Substitutions in a minibinder against a LuxR-type protein

A tryptophan, flanked by two phenylalanines on the same helix, was the most distinctive residue of the site studied here. The target was an HTH LuxR-type domain-containing protein from Sunxiuqinia dokdonensis, and the binder was a helical miniprotein of 84 residues. All structures and binding outcomes described here came from computation, and none was measured.

Target sequence: MNEEAALTKLIEHFSTELYIFAFGLVKRKEVAEEIVSDIFFRLWNERQNIGRIHNIRSYLITAVRNNSLTYLRSKNNKPHLTLDEIDTFELEPLQCPETILIDKETMGLINRSIAQLPAKNKMIFTLAKINGLKYKEIALLMNISTRTVENHIAAAIERIDTILSRENQRELDQLKKVISTTILLFLHFF

Starting binder sequence: SALELELRLELRFLKKVFKKMAKEASSEEQVEAYEKHFRKKIELIRKKAESLSPEEKERVEEEIEELQRSMDRNIEEFRRRNAS

The two are predicted to dock like this:
Amino acid sequence: MNEEAALTKLIEHFSTELYIFAFGLVKRKEVAEEIVSDIFFRLWNERQNIGRIHNIRSYLITAVRNNSLTYLRSKNNKPHLTLDEIDTFELEPLQCPETILIDKETMGLINRSIAQLPAKNKMIFTLAKINGLKYKEIALLMNISTRTVENHIAAAIERIDTILSRENQRELDQLKKVISTTILLFLHFF
Amino acid sequence: SALELELRLELRFLKKVFKKMAKEASSEEQVEAYEKHFRKKIELIRKKAESLSPEEKERVEEEIEELQRSMDRNIEEFRRRNAS
């Protein structure tokens, strides 16, 4: 097996989304980058067992959770901290891909809307929409029910939609083309 | 940018991998083959980095230089270990 080439493809595919979740938890760029690079190194080091990984995406996100919690437990003197007990989650402002034509004011509105989400909603939204986890996988990762995951996602989408509708009515007519379910579909493509 | 982040993470990964491979190497010929292979990977990364802004390219190049320094240290440690 050309393990190094396979790992390079995993790095290309997963690096940004793993970083986003790690940073959301640890809030320090250098720590998040080290967590992600250590995960890929550990996967390479144990590469003979890669064939036993049923769901590589879920495996990598679980590793991010575990390494991030290890850091937070030490930093905060909370040796039993769990993911569902996290009361802050940070999401760096999203960048518009060059292939999607959305202006700066619209991206600013989207980023402000996401930033206003409660921490748990923001985390679950990130896992679903950025990390691409299925609701059942998020439920297992966070040790909560699938119904709770669904409720958090629905609440996040509704809050974003409400904020976008309110801002559009208060701002300028030139923003009229940016309010729609299209903005939420754009978030889906991350 | 997402590309800069990806390249920097790959370089940090490669640094950890080379260190392990050099530590486990059993011959000078093996270490030299590893070095040659990793230098090719560095050139591919430089090629990908051509599309980055000047500031992003500078940060990627700094990581490349750190990888190269790390590789040199690991090769020297191998040679020292096998000289005795």

The tryptophan, W44, formed a hydrophobic patch with target F40, F41, L7 and I11. Nearby lay the target's acidic E33, E34 and D38. The binder laid its first helix across both regions, with F13, V17, K20 and M21 at the aromatic end and R8, R12 and K16 facing the acids. Its second helix added H37 and K41 beside target E4, and K48 beside target E12. Each step was compared with the parent, meaning the best design up to that point.

The first step, F13P, was predicted to be severely damaging. Binder F13 had sat amid target L7, I11, F40, F41 and W44, and the variant could not be placed reliably on the target. Proline removes the aromatic ring and interrupts helical hydrogen bonding, and either effect could have been responsible.

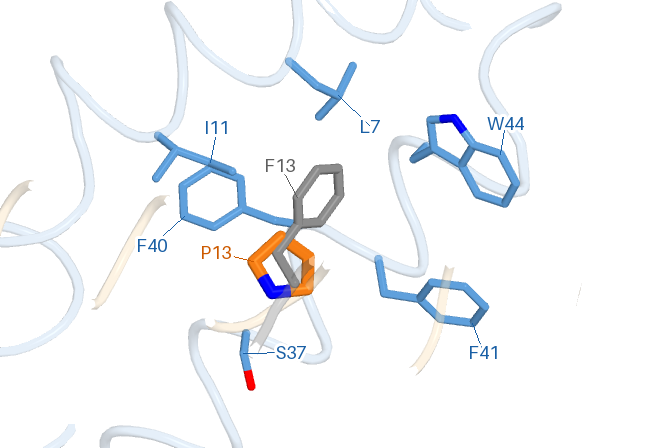
F13P laid onto the parent's pose near target I11, F40, F41 and W44, with the old side chain gray, the new one orange and target residues blue. Here and below, any dashes link polar atoms that lie close in one sampled model; the text goes by what most predictions agree on, which may be fewer bonds.

R12K+V17L was predicted to be tolerated, with no clear gain, so the parent stayed. Binder K12 still touched target E33 but lacked the arginine's salt bridge. L17 kept target W44 and lost F41, while binder K20 and M21 both came away from W44. The thinner contacts did not explain why the prediction held steady.

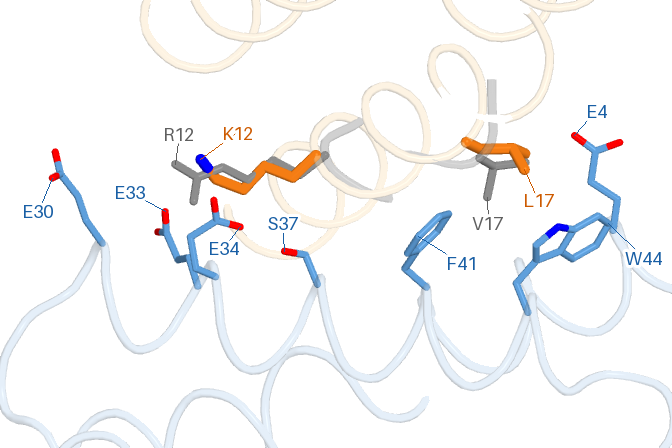
R12K+V17L with target E33, E34, F41 and W44.

A2P+E6M was favored by the calculation and became the parent. Binder E6 had lain against target E12, one negative charge beside another, and methionine kept the contact without the repulsion. Position 2 only grazed target T16 as either alanine or proline, and proline is usually easy to accommodate at the start of a helix. Charge relief was a plausible cause, although neither substitution was tested alone.

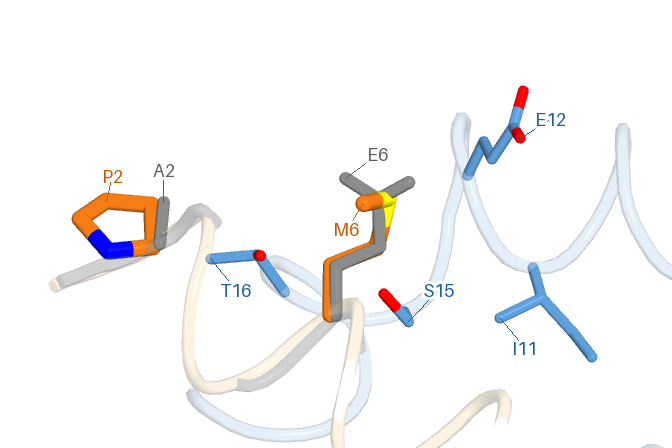
A2P+E6M with target I11, E12, S15 and T16.

L9I was predicted to improve binding and was carried forward. Leucine in this first-helix position had touched target S15, E33 and V36. Isoleucine kept S15 and V36 but exchanged E33 for S37 and F40. Elsewhere, binder M6 reached target I11, R12 reached S37, and K20 reached N45. Isoleucine has the same size as leucine but branches closer to the backbone, a shape that probably seated the helix more snugly.

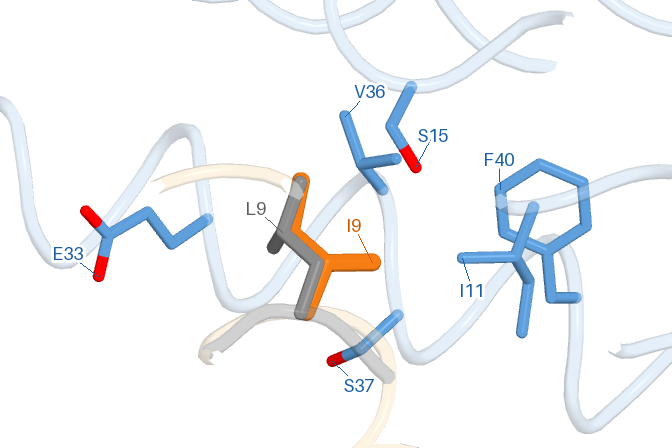
L9I with target S15, E33, V36, S37 and F40.

F13Y+K16N brought a large predicted loss, and no dependable complex emerged. Tyrosine added a hydroxyl to the binder ring that had occupied the hydrophobic patch. Asparagine replaced a lysine that had formed a salt bridge with target E34, hydrogen-bonded to S37, and rested against D38 and F41. Burying a polar group and removing a useful charge were both plausible costs, and this step could not separate them.

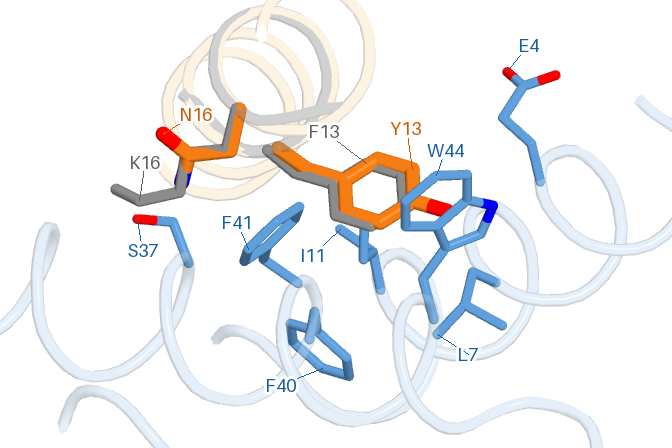
F13Y+K16N laid onto the parent's pose near target I11, S37, F40, F41 and W44.

I9M was strongly disfavored by the calculation. Methionine kept target S15 and V36 but reached toward Y19 and E33 in place of S37 and F40. The neighboring contacts that had arrived with isoleucine disappeared, and new salt bridges from binder R8 and R12 to target E30 did not compensate. The longer, unbranched side chain appeared to shift how the helix sat.

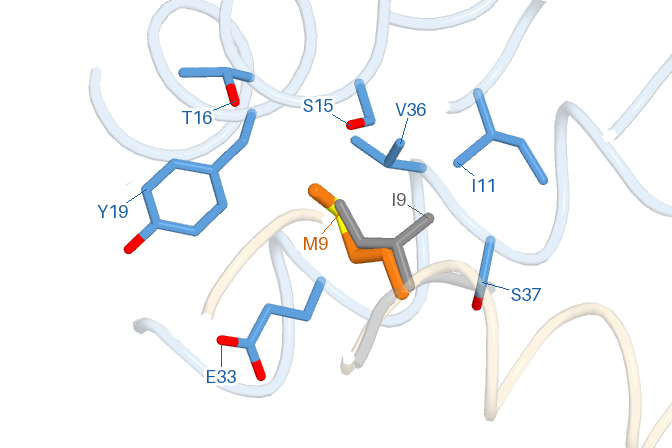
I9M with target S15, Y19, E33, V36 and S37.

For V17E the prediction was essentially unchanged, and the parent was retained. Binder V17 had lain against target F41 and W44. Glutamate stayed on W44 and hydrogen-bonded to it, but lost F41 and approached the like-charged target E4, while binder M21 also lost W44. The new bond may have offset these costs.

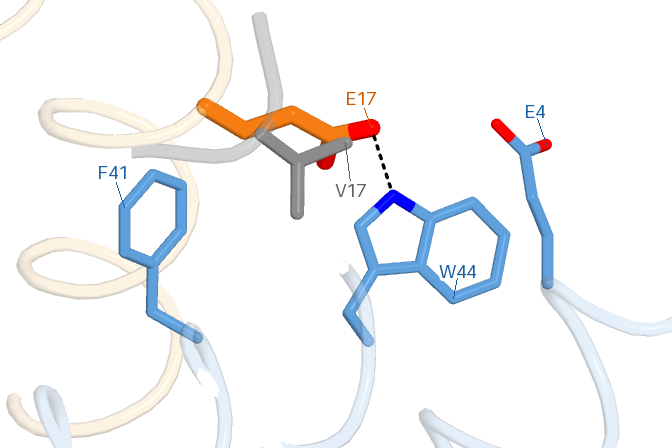
V17E with target E4, F41 and W44.

K16R was predicted to be neutral and was not kept. Arginine formed a salt bridge with target D38 in place of lysine's with E34, and it remained against F41 while giving up the hydrogen bond to S37. Binder I9 lost target S15, and R12 lost its close fit against E33 and S37. With acids on both sides, either long cation could apparently find a partner.

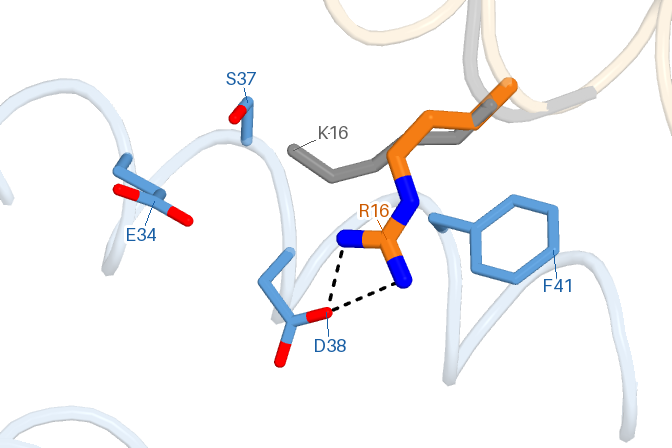
K16R with target E34, S37, D38 and F41.

F13P, now made in the parent carrying A2P+E6M+L9I, was again predicted to impair binding severely. With the binder's ring gone from target L7, I11, F40, F41 and W44, the calculation found no reliable arrangement. The gains made nearer the start of the helix could not rescue a proline in its middle.

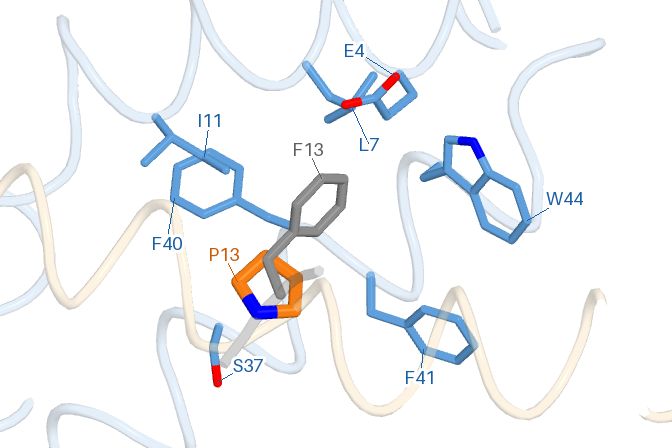
F13P laid onto the parent's pose near target L7, I11, F40, F41 and W44.

The I9F variant was predicted to bind much more weakly. Like methionine, phenylalanine touched target S15, Y19, E33 and V36 and missed S37 and F40. Binder M6 lost target I11, and R12 lost both S37 and a salt bridge with E34. Leucine, methionine and phenylalanine had thus all leaned toward E33, suggesting that shape mattered more here than hydrophobic bulk.

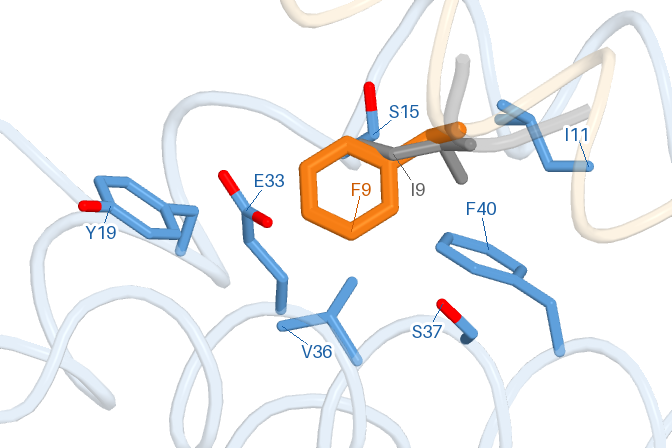
I9F with target S15, Y19, E33, V36 and F40.

R12W produced a large predicted loss. Binder R12 had stretched along target E33 and S37 and formed salt bridges with E33 and E34, whereas the tryptophan variant had no trustworthy placement. Since lysine had been tolerated here alongside V17L, the likely problem was exchanging a flexible cation for a bulky, neutral ring on an acidic surface.

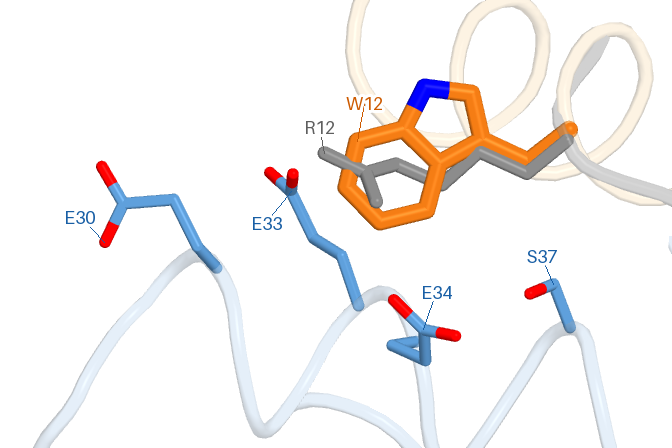
R12W with target E30, E33, E34 and S37.

Y34F, in the binder's second helix, was disfavored by the calculation. Both rings touched target M1, so removing the hydroxyl left the local contact intact. Farther away, binder M6 lost target I11 and K20 lost N45. A small shift of the binder was possible, but the contacts gave no clear explanation.

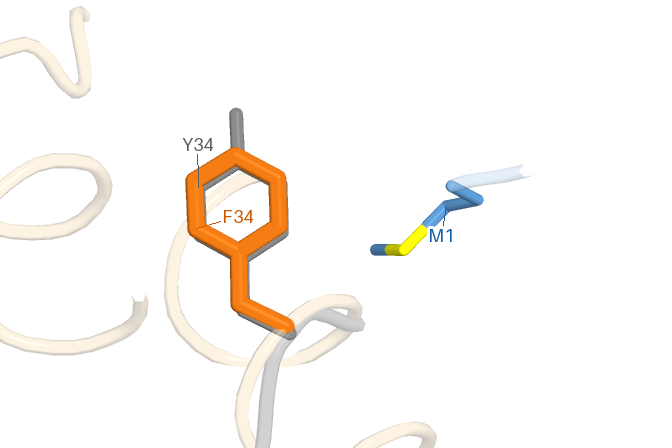
Y34F with target M1.

K20R was predicted to be advantageous and joined the parent. Lysine at this binder position had touched target F41, W44 and N45. Arginine kept the aromatic contacts and formed a hydrogen bond with N45, although binder M6 lost target I11. The flat guanidinium group can both lie against rings and donate hydrogen bonds, which probably suited this boundary between aromatic and polar surface.

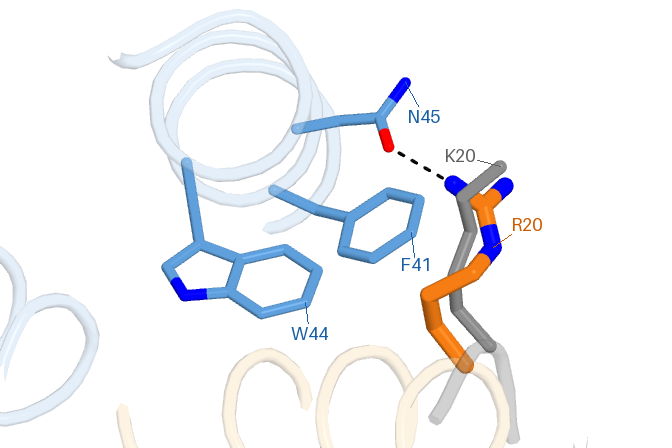
K20R with target F41, W44 and N45.

E10M+L14Y was predicted to be tolerated without benefit, leaving the parent in place. Binder E10 had been near the like-charged target E12, and methionine instead touched T8, I11 and E12. L14 had made no consistent contact, while tyrosine hydrogen-bonded to target T8. However, binder I9 lost target F40 and K16 lost its hydrogen bond to S37, so additions at the edge may have been canceled by losses at the center.

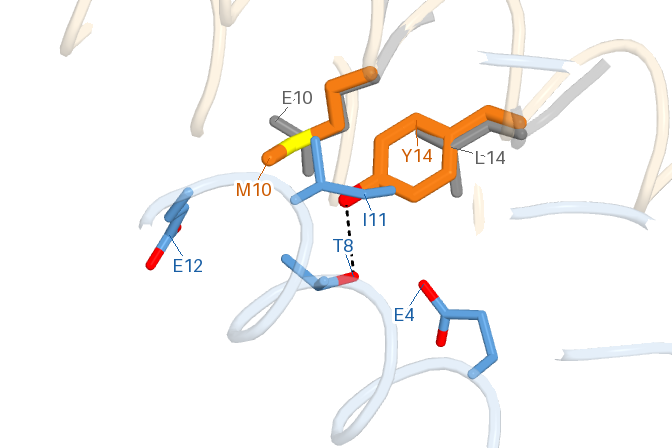
E10M+L14Y with target T8, I11 and E12.

E65Q made no appreciable difference to the prediction and was not adopted. The position lay in the binder's third helix, where neither glutamate nor glutamine made lasting contact with the target. Removing a charge this far from the site apparently mattered little.

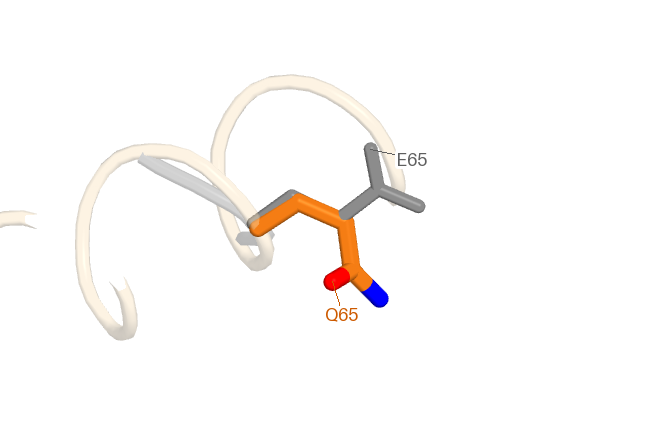
E65Q, with no target residue close enough to be drawn.

E10M+K41Q was predicted to be highly damaging. Binder M10 touched target T8 and I11, and M6 regained I11, but I9 lost F40 and V17 lost F41. In the second helix, K41 had rested against target E4, which glutamine hardly reached. Because E10M had been tolerated with L14Y, suspicion fell on removing the positive charge beside E4. K41Q was never tested alone, however, and Y14 might have masked a cost of M10.

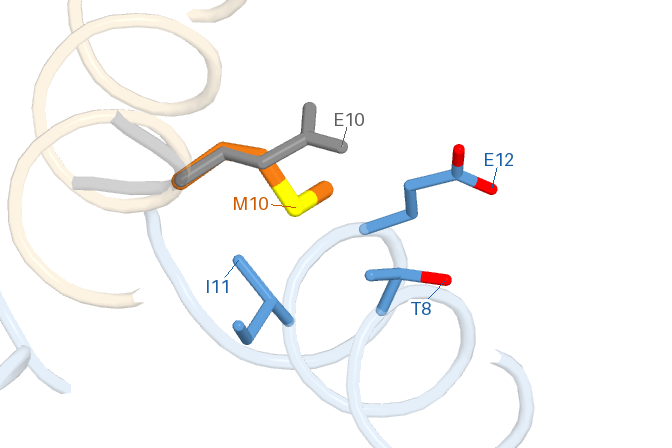
The E10M substitution with target T8, I11 and E12.

With E76A, predicted binding stayed about level, and the parent was unchanged. This was another third-helix position with no persistent target contact before or after. Alanine suits helices well, but it offered the interface nothing here.

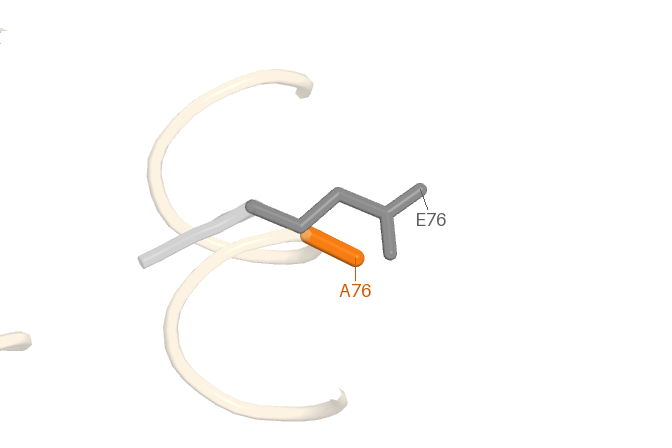
E76A, with no target residue close enough to be drawn.

R20H+K48L was predicted to impair binding greatly, and the variant could not be positioned with any certainty. Binder R20 had lain against target F41 and W44 and hydrogen-bonded to N45, while K48 had formed a salt bridge with target E12. Histidine is shorter and mostly uncharged, and leucine cannot pair with an acid. Either change, or both, could have caused the loss.

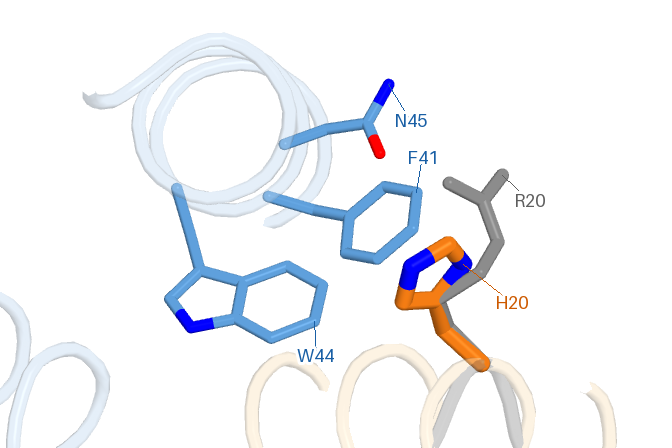
The R20H substitution laid onto the parent's pose near target F41, W44 and N45.

The best design overall carried A2P+E6M+L9I+K20R. It was predicted to bind far more tightly than the starting design, and its interface was modelled with confidence.

Final binder sequence: SPLELMLRIELRFLKKVFKRMAKEASSEEQVEAYEKHFRKKIELIRKKAESLSPEEKERVEEEIEELQRSMDRNIEEFRRRNAS

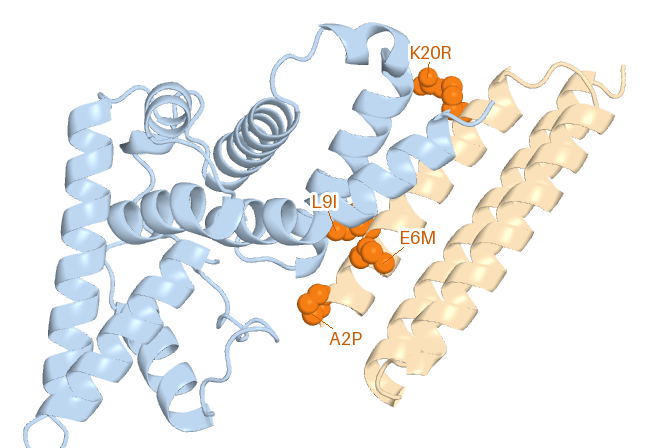
The whole final complex, with the target pale blue, the binder pale orange and the side chains that differ from the start as orange spheres.

Taken together, the predictions favored an intact first helix with a hydrophobic center and positive charges alongside it. Binder F13 occupied the patch around target F40, F41 and W44, and every variant that replaced it fared badly, although tyrosine was tried only with K16N. At position 9, isoleucine reached target S37 and F40 and was preferred to leucine, with methionine and phenylalanine far behind. At position 20, arginine was preferred to lysine for lying against the aromatic rings while bonding to target N45. Position 17 was more forgiving.

Around that center, the predictions favored long cations at binder positions 12 and 16, facing target E33, E34 and D38, and a neutral side chain at position 6 beside target E12, the latter on the evidence of a paired substitution. They supported keeping Y34 and, less certainly, K41 and K48 opposite target E4 and E12. The changes to avoid were proline at 13, larger or longer side chains at 9, tryptophan at 12, and combinations that stripped positive charge from beside the target's acids. Neither the added edge contacts from positions 10 and 14 nor the substitutions in the distant third helix brought a predicted gain.